Interviewer: The target is an ACT domain-containing protein from Candidatus Bathyarchaeota archaeon. Its sequence: MNYLSNTKIIRETVERNGKVFSAFYLEFRNACVLFLSEGADSLGTLSVSIPKRTGMGGLTASSILLGDRNIVAAKLLAERLSDIVGKVALVSVFTRTADDMEASRTFLELMKKVVAKKEEKE
The starting binder, a 63-residue minibinder: MSFSDEMEALIEDLKKRGPSIEEAVEELAEFLYENLKKEFGGNPPITKERLREIFREILKDNQ

The predicted pose of the binder on its target:
Amino acid sequence: MNYLSNTKIIRETVERNGKVFSAFYLEFRNACVLFLSEGADSLGTLSVSIPKRTGMGGLTASSILLGDRNIVAAKLLAERLSDIVGKVALVSVFTRTADDMEASRTFLELMKKVVAKKEEKE
Amino acid sequence: MSFSDEMEALIEDLKKRGPSIEEAVEELAEFLYENLKKEFGGNPPITKERLREIFREILKDNQ
């Protein structure tokens, strides 16, 4: 039995203020991964989160694994995705020109589109 | 070929081949590490072993 047979791949894009933002989502049985980028497909700040109900040792729900840009957005998006999906979430956030507020709002919109599309496929 | 296209191709290839979890972990960690090297000029602030640990946890309960 192939342990990856239930893996889901979902893509979404949105244009805002003349900029293109994209989402590439992978779902595994026990975790999910979401790559969020402005412009070309690029890796950015990586954050990991667990669902709040399973918070380990009473510490924060998310941590930055690498990167020093868009830290607040990366943590917020990972925490939100983890809570919505109920799994460990790894999120990458890359921007070119968008500031943190624009990026956060737009990437949250993308995340909602991904979740909606995921539920259609289920 | 873009990052997401390459990742999707890797996932589909892994699904077809059905390697062991450890082989899949190695391939995914290697892929992500090489792409991080491109973004960070050869010195990503994360080790390949750390990426293996992450993917090992991601795939662990799928047995």
Everything said here about structure or binding comes from computational prediction, and nothing has been measured. The first trial is L14I + N62D. What do those residues do beforehand?

Designer: Leu14, on the binder's first helix, rests against the target's Leu4. Asn62, in the C-terminal loop, touches the target's Arg29. Together the mutations are predicted to be neutral, so the starting design stays the reference. Ile14 keeps Leu4 and adds the target's Tyr3, while Asp62 makes only a light contact with Asn30. Isoleucine and leucine are close in size and equally greasy, which may be why little changes.

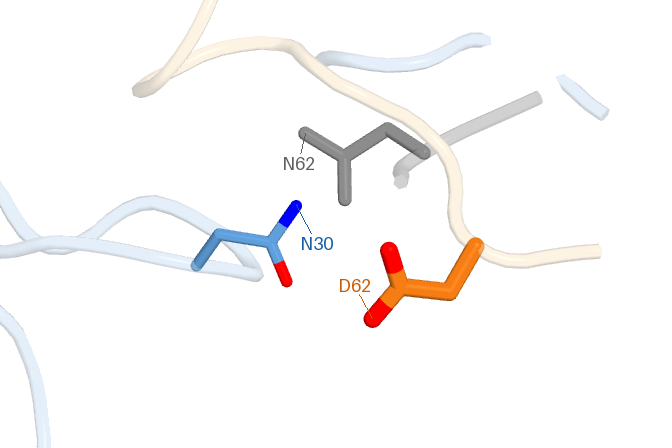
Close-up of N62D, with the old binder laid onto the new pose: old side chain gray, new one orange, and the target's Asn30 blue. Only one of the repeated predictions is pictured each time, with dashes for its possible hydrogen bonds; the text follows the consensus of the predictions, so the two can differ.

Interviewer: The next trial is S4T + I21Q. Where do these two sit?

Designer: Ser4 is near the start of helix 1. Its backbone and its side chain both hydrogen-bond to the target's Arg11 and Asp41, and it also touches Phe24. Ile21, at the start of helix 2, lies against the target's Tyr3. The pair ranks higher, and both mutations are carried forward. Thr4 keeps its side-chain hydrogen bonds to Arg11 and Asp41, and now rests against Asp41 as well as Phe24. Gln21 still meets Tyr3. Threonine keeps serine's hydroxyl and adds a methyl group, which probably suits this spot, but the trial can't divide the credit.

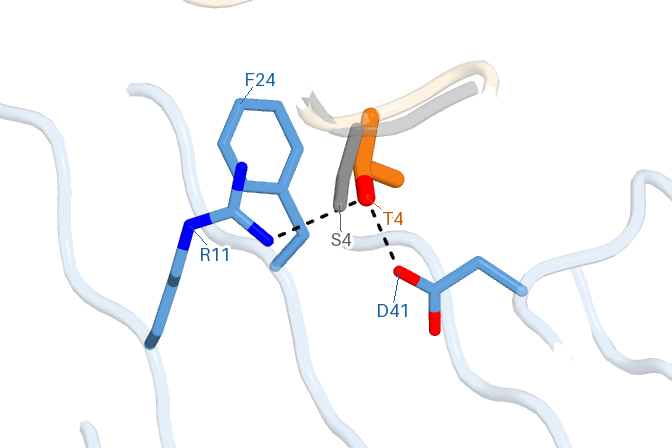
Close-up of S4T with the target's Arg11, Phe24 and Asp41.

Interviewer: Now a single mutation, F3L. What is Phe3 touching?

Designer: Phe3, at the start of helix 1, reaches four target residues: Phe35, Asp41, Ser42 and Leu43. With leucine there, the binder is expected to be much weaker, and the reference stands. Leu3 holds on to Phe35 and Leu43 only. Neighbouring Ser2 picks up a hydrogen bond to Asp41, but that doesn't make up for the change. Leucine is smaller and has no aromatic ring, so it likely fills this site less well.

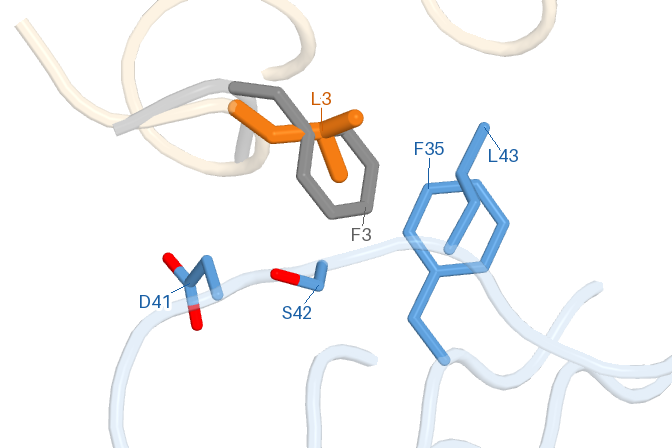
Close-up of F3L with the target's Phe35, Asp41, Ser42 and Leu43.

Interviewer: What about F40L + Q63V?

Designer: Phe40, on helix 2, sits against the target's Leu66. Gln63 is the last residue and has no steady partner on the target. This variant ranks lower and is dropped. Leu40 no longer holds Leu66, though the binder's Pro45 moves onto it, and Val63 finds nothing either. The shorter side chain at position 40 is the likelier cause, though the trial doesn't separate the two.

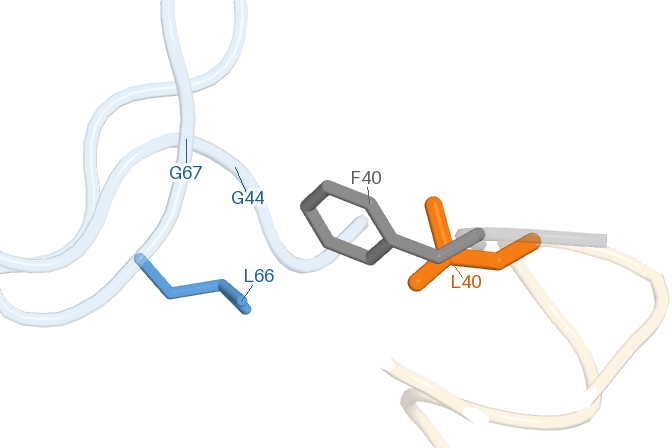
Close-up of F40L with the target's Gly44, Leu66 and Gly67.

Interviewer: Then L14W + S20I. What does each old residue contribute?

Designer: In the reference, Leu14 has a light contact with the target's Leu4, and Ser20, in the loop between helices 1 and 2, hydrogen-bonds to Tyr3 through its backbone. The double mutation is predicted to be strongly deleterious. The model offers no trustworthy placement for the variant, so there are no new contacts to read. Tryptophan is far bulkier than leucine and may not fit, but Ile20 could share the blame.

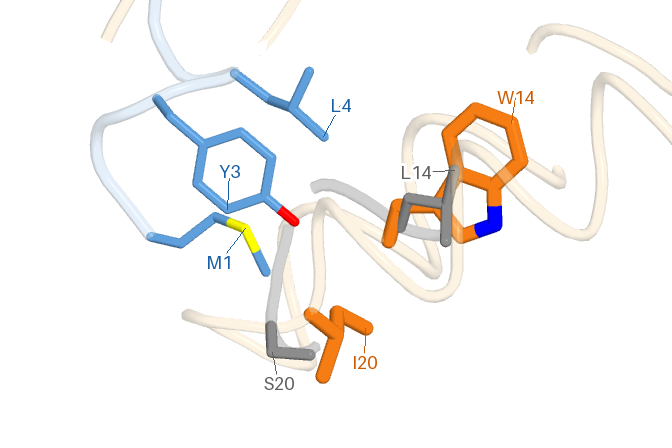
Close-up of L14W and S20I, the variant laid onto the earlier design's pose, with the target's Met1, Tyr3 and Leu4.

Interviewer: Next is D5L + E39L, two acids replaced by leucine.

Designer: Asp5, on helix 1, forms a salt bridge with the target's Arg11. Glu39, on helix 2, lies along Ser42 and Leu43. The variant is expected to be a weaker binder, and the reference is unchanged. Leu5 only grazes Arg11 and Asp41, and Leu39 keeps Leu43 but not Ser42. An uncharged leucine can't pair with Arg11, which probably accounts for part of the loss.

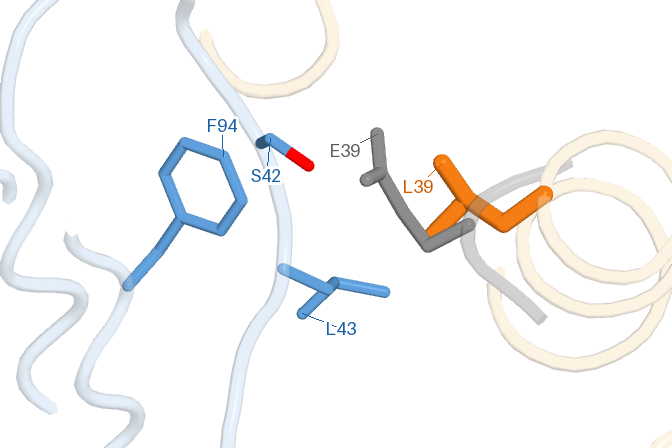
Close-up of E39L with the target's Ser42, Leu43 and Phe94.

Interviewer: Position 5 comes up again in D5S + K15W. What is Lys15 doing?

Designer: Lys15, further along helix 1, rests on the target's Leu4, while Asp5 still has its salt bridge with Arg11. This pair is expected to hurt badly. The predicted pose is too uncertain to say what Ser5 or Trp15 touches. Serine, like leucine, carries no charge to offer Arg11, so that loss may matter here too, but the large Trp15 arrives at the same time.

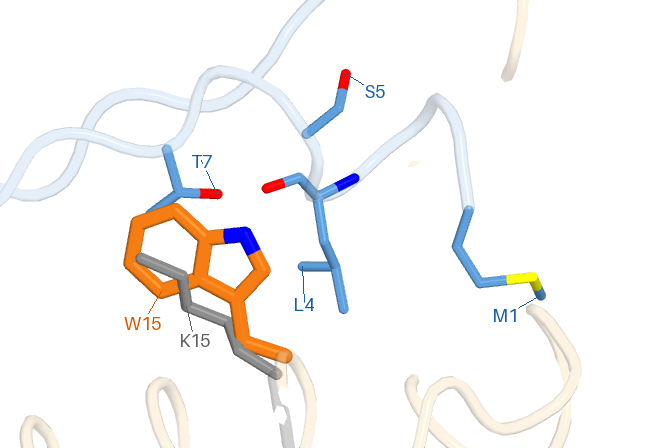
Close-up of K15W with the target's Met1, Leu4, Ser5 and Thr7.

Interviewer: And A24Y + E39Q?

Designer: Ala24, on helix 2, just reaches the target's Tyr3. Glu39 is against Ser42 and Leu43, as before. The variant ranks far lower. Tyr24 does gain contact, meeting both Tyr3 and Leu4, and Gln39 keeps Leu43. Elsewhere, though, Ile11 leaves Phe28 and Ser20 gives up its backbone hydrogen bond to Tyr3. The much larger tyrosine may be crowding the interface, though the trial can't clear E39Q.

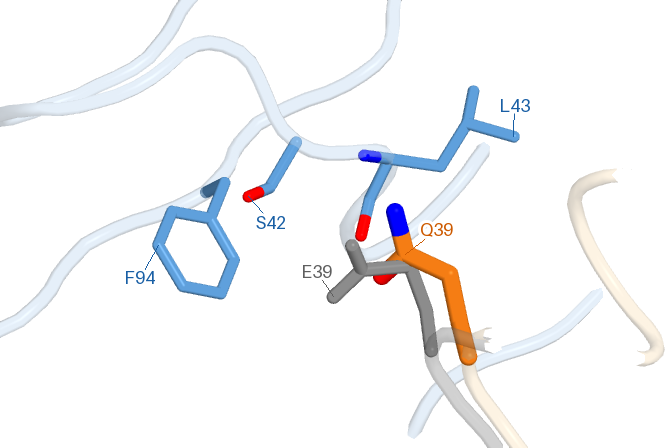
Close-up of E39Q with the target's Ser42, Leu43 and Phe94.

Interviewer: D61N is tested alone. What does Asp61 do?

Designer: It sits in the C-terminal loop, where it contacts the target's Arg29 and forms a salt bridge with it. The mutation is predicted to be deleterious, though not drastically so. Asn61 has only faint contact with Arg29 and Asn30. Asparagine is similar in size but neutral, so the missing charge is the natural suspect.

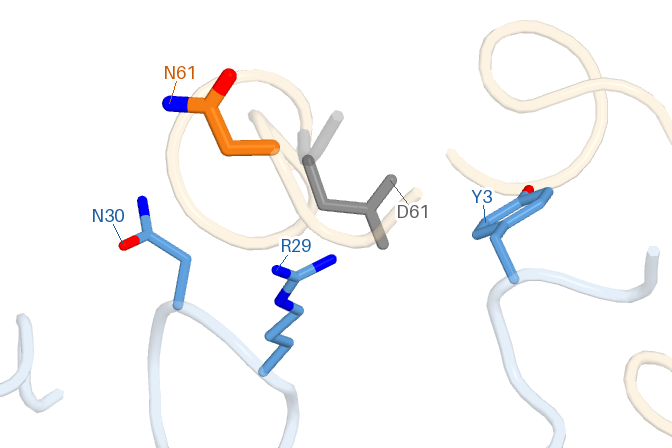
Close-up of D61N with the target's Tyr3, Arg29 and Asn30.

Interviewer: The next trial is I11G + A24Y.

Designer: Ile11 is a greasy residue in the middle of helix 1, set against the target's Ile9 and Phe28. Ala24 has its slight contact with Tyr3. Together the mutations make for a much weaker predicted binder, and the model can't place the variant reliably enough to list contacts. Glycine has no side chain to cover Ile9 and Phe28, and it also tends to loosen helices. Tyr24 may add to the harm.

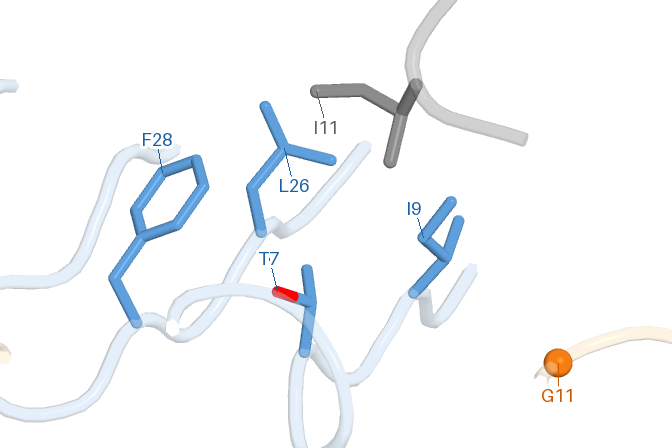
Close-up of I11G, the variant laid onto the earlier design's pose, with the target's Thr7, Ile9, Leu26 and Phe28.

Interviewer: Now T4Y + D61M, one change at each end of the binder.

Designer: Thr4 hydrogen-bonds to the target's Arg11 and Asp41 and lies against Phe24 and Asp41. Asp61 has its salt bridge with Arg29. The variant ranks far below the reference, again without a dependable pose. Tyrosine is much larger than threonine and may not fit at position 4, while methionine has no charge for Arg29. Either could be responsible.

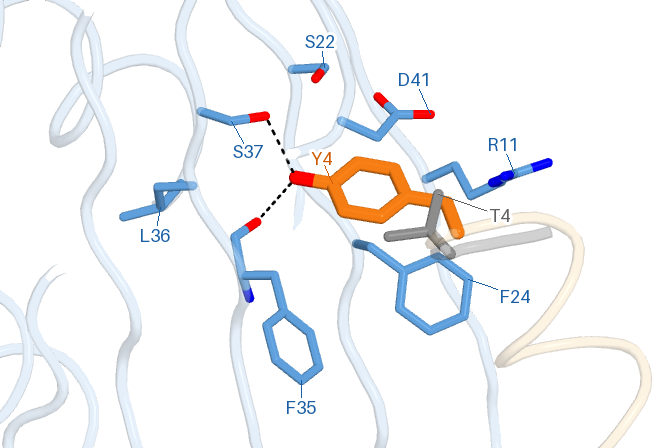
Close-up of T4Y with the target's Arg11, Ser22, Phe24, Phe35, Leu36, Ser37 and Asp41.

Interviewer: E39K + N62Q reverses a charge on helix 2. What is there to begin with?

Designer: Glu39 touches the target's Ser42 and Leu43, and Asn62 has no lasting contact. This pair is predicted to be beneficial, and it joins the reference. Lys39 stays against Leu43, and its side chain now hydrogen-bonds to that residue's backbone. Gln62 brushes Asn30. The new hydrogen bond is a plausible source of the gain, but the two mutations weren't tried apart.

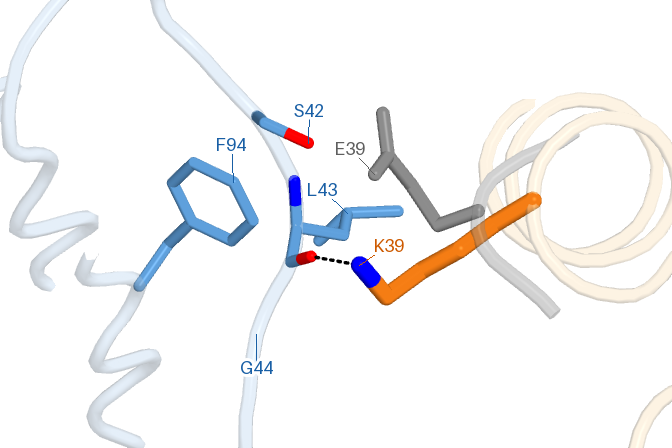
Close-up of E39K with the target's Ser42, Leu43, Gly44 and Phe94.

Interviewer: I54V, on its own, trims a side chain on helix 3.

Designer: Ile54 sits against the target's Leu65. The trimmed version is expected to be a stronger binder, so Val54 enters the reference. It makes the same contact with Leu65, while Met7 on helix 1 lets go of Leu26. Nothing in those contacts explains the improvement. All they show is that the smaller greasy residue is enough here.

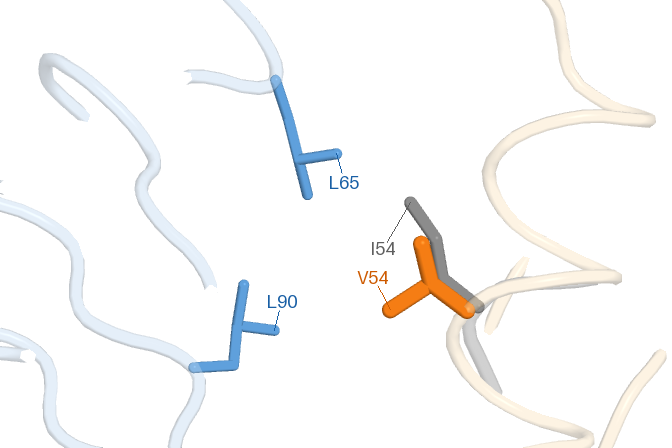
Close-up of I54V with the target's Leu65 and Leu90.

Interviewer: Next, E12F + K15Y, both on helix 1.

Designer: Glu12 lightly touches the target's Ile9. Lys15 does more: its backbone hydrogen-bonds to Asn2, its side chain hydrogen-bonds to the backbone of Thr7, and it rests on Leu4 and Ser5. The combination is expected to hurt a great deal. Tyr15 keeps the Asn2 hydrogen bond and the contacts with Leu4 and Ser5, but not the bond to Thr7. Phe12 has no steady partner. Losing lysine's polar contact may contribute, as may the idle greasy ring at position 12.

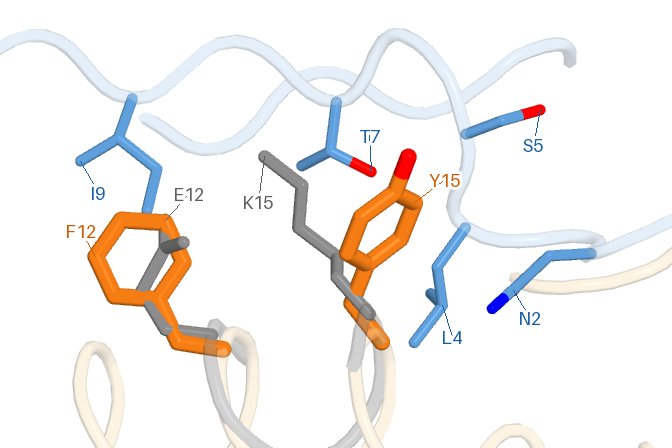
Close-up of K15Y and E12F with the target's Asn2, Leu4, Ser5, Thr7 and Ile9.

Interviewer: D61N returns, this time as L32M + D61N. Has its surrounding changed?

Designer: Yes. In the present reference, Asp61 only skims Arg29 and Asn30, with no salt bridge. Leu32, on helix 2, lies against the target's Leu43. This time the outcome is level with the reference, which stays as it is. Met32 reaches Phe35 as well as Leu43, and Asn61 hydrogen-bonds to Asn30 through its backbone. With no salt bridge to lose, asparagine may simply cost less here.

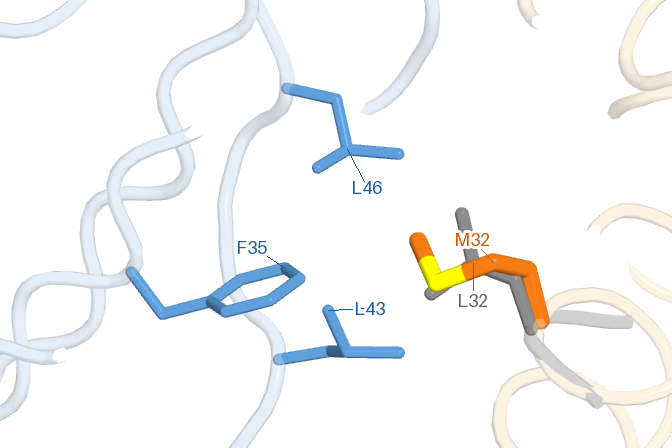
Close-up of L32M with the target's Phe35, Leu43 and Leu46.

Interviewer: And M7F + L14I?

Designer: Met7, on helix 1, nestles against the target's Phe24 and Phe35, and Leu14 against Leu4. The variant ranks far lower. Phe7 actually adds Leu26, and Ile14 adds Tyr3, but Phe3 loses Ser42, Ile11 loses Ile9, and Lys15 loses its backbone hydrogen bond to Asn2. The bulkier, stiffer phenylalanine may push its neighbours out of place. L14I looked harmless earlier beside N62D, which makes M7F the likelier problem, not a proven one.

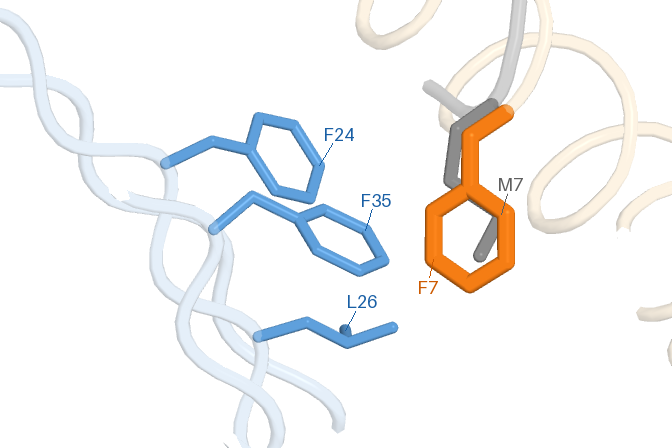
Close-up of M7F with the target's Phe24, Leu26 and Phe35.

Interviewer: Which design finishes on top?

Designer: The one carrying S4T, I21Q, E39K, N62Q and I54V. It ranks far higher than the starting design, and its predicted interface is confident.
The final sequence: MSFTDEMEALIEDLKKRGPSQEEAVEELAEFLYENLKKKFGGNPPITKERLREVFREILKDQQ

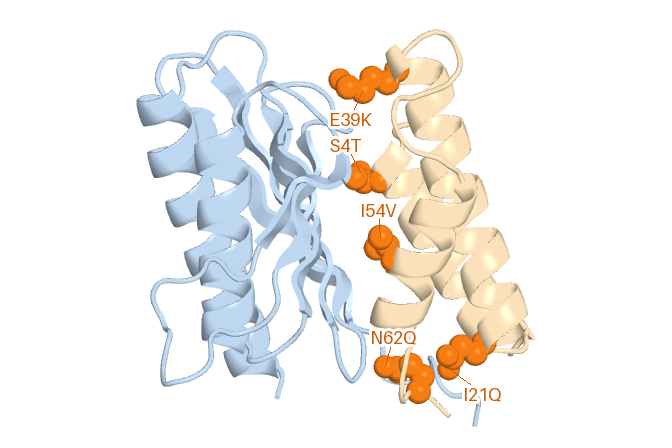
The whole final complex, target pale blue and binder pale orange, with the side chains that differ from the start as orange spheres.

Interviewer: So what does this target want from a binder?

Designer: The predictions favor a first helix that carries most of the interface. Position 3 wants phenylalanine, for Phe35, Asp41, Ser42 and Leu43; that is the clearest lesson, since F3L was tested alone. Position 4 favors a small hydroxyl residue, threonine, beside Arg11 and Asp41. Position 5 favors an acid for Arg11, although both replacements came with other mutations. Met7, Ile11 and Leu14 supply greasy contact, and Lys15 adds polar contact near the target's N-terminus.

On helix 2, the predictions favor phenylalanine at 40 against Leu66 and lysine at 39 beside Leu43. On helix 3, valine at 54 is enough for Leu65. In the C-terminal loop, an acid at 61 seems worth keeping when it pairs with Arg29, and matters less when it doesn't.

What to avoid is mostly bulk: large aromatics at 4, 14, 15 and 24 all appear in variants that rank far lower, though always with a second mutation. More contact isn't a safe guide either, since Tyr24 and Phe7 both gained some in losing designs.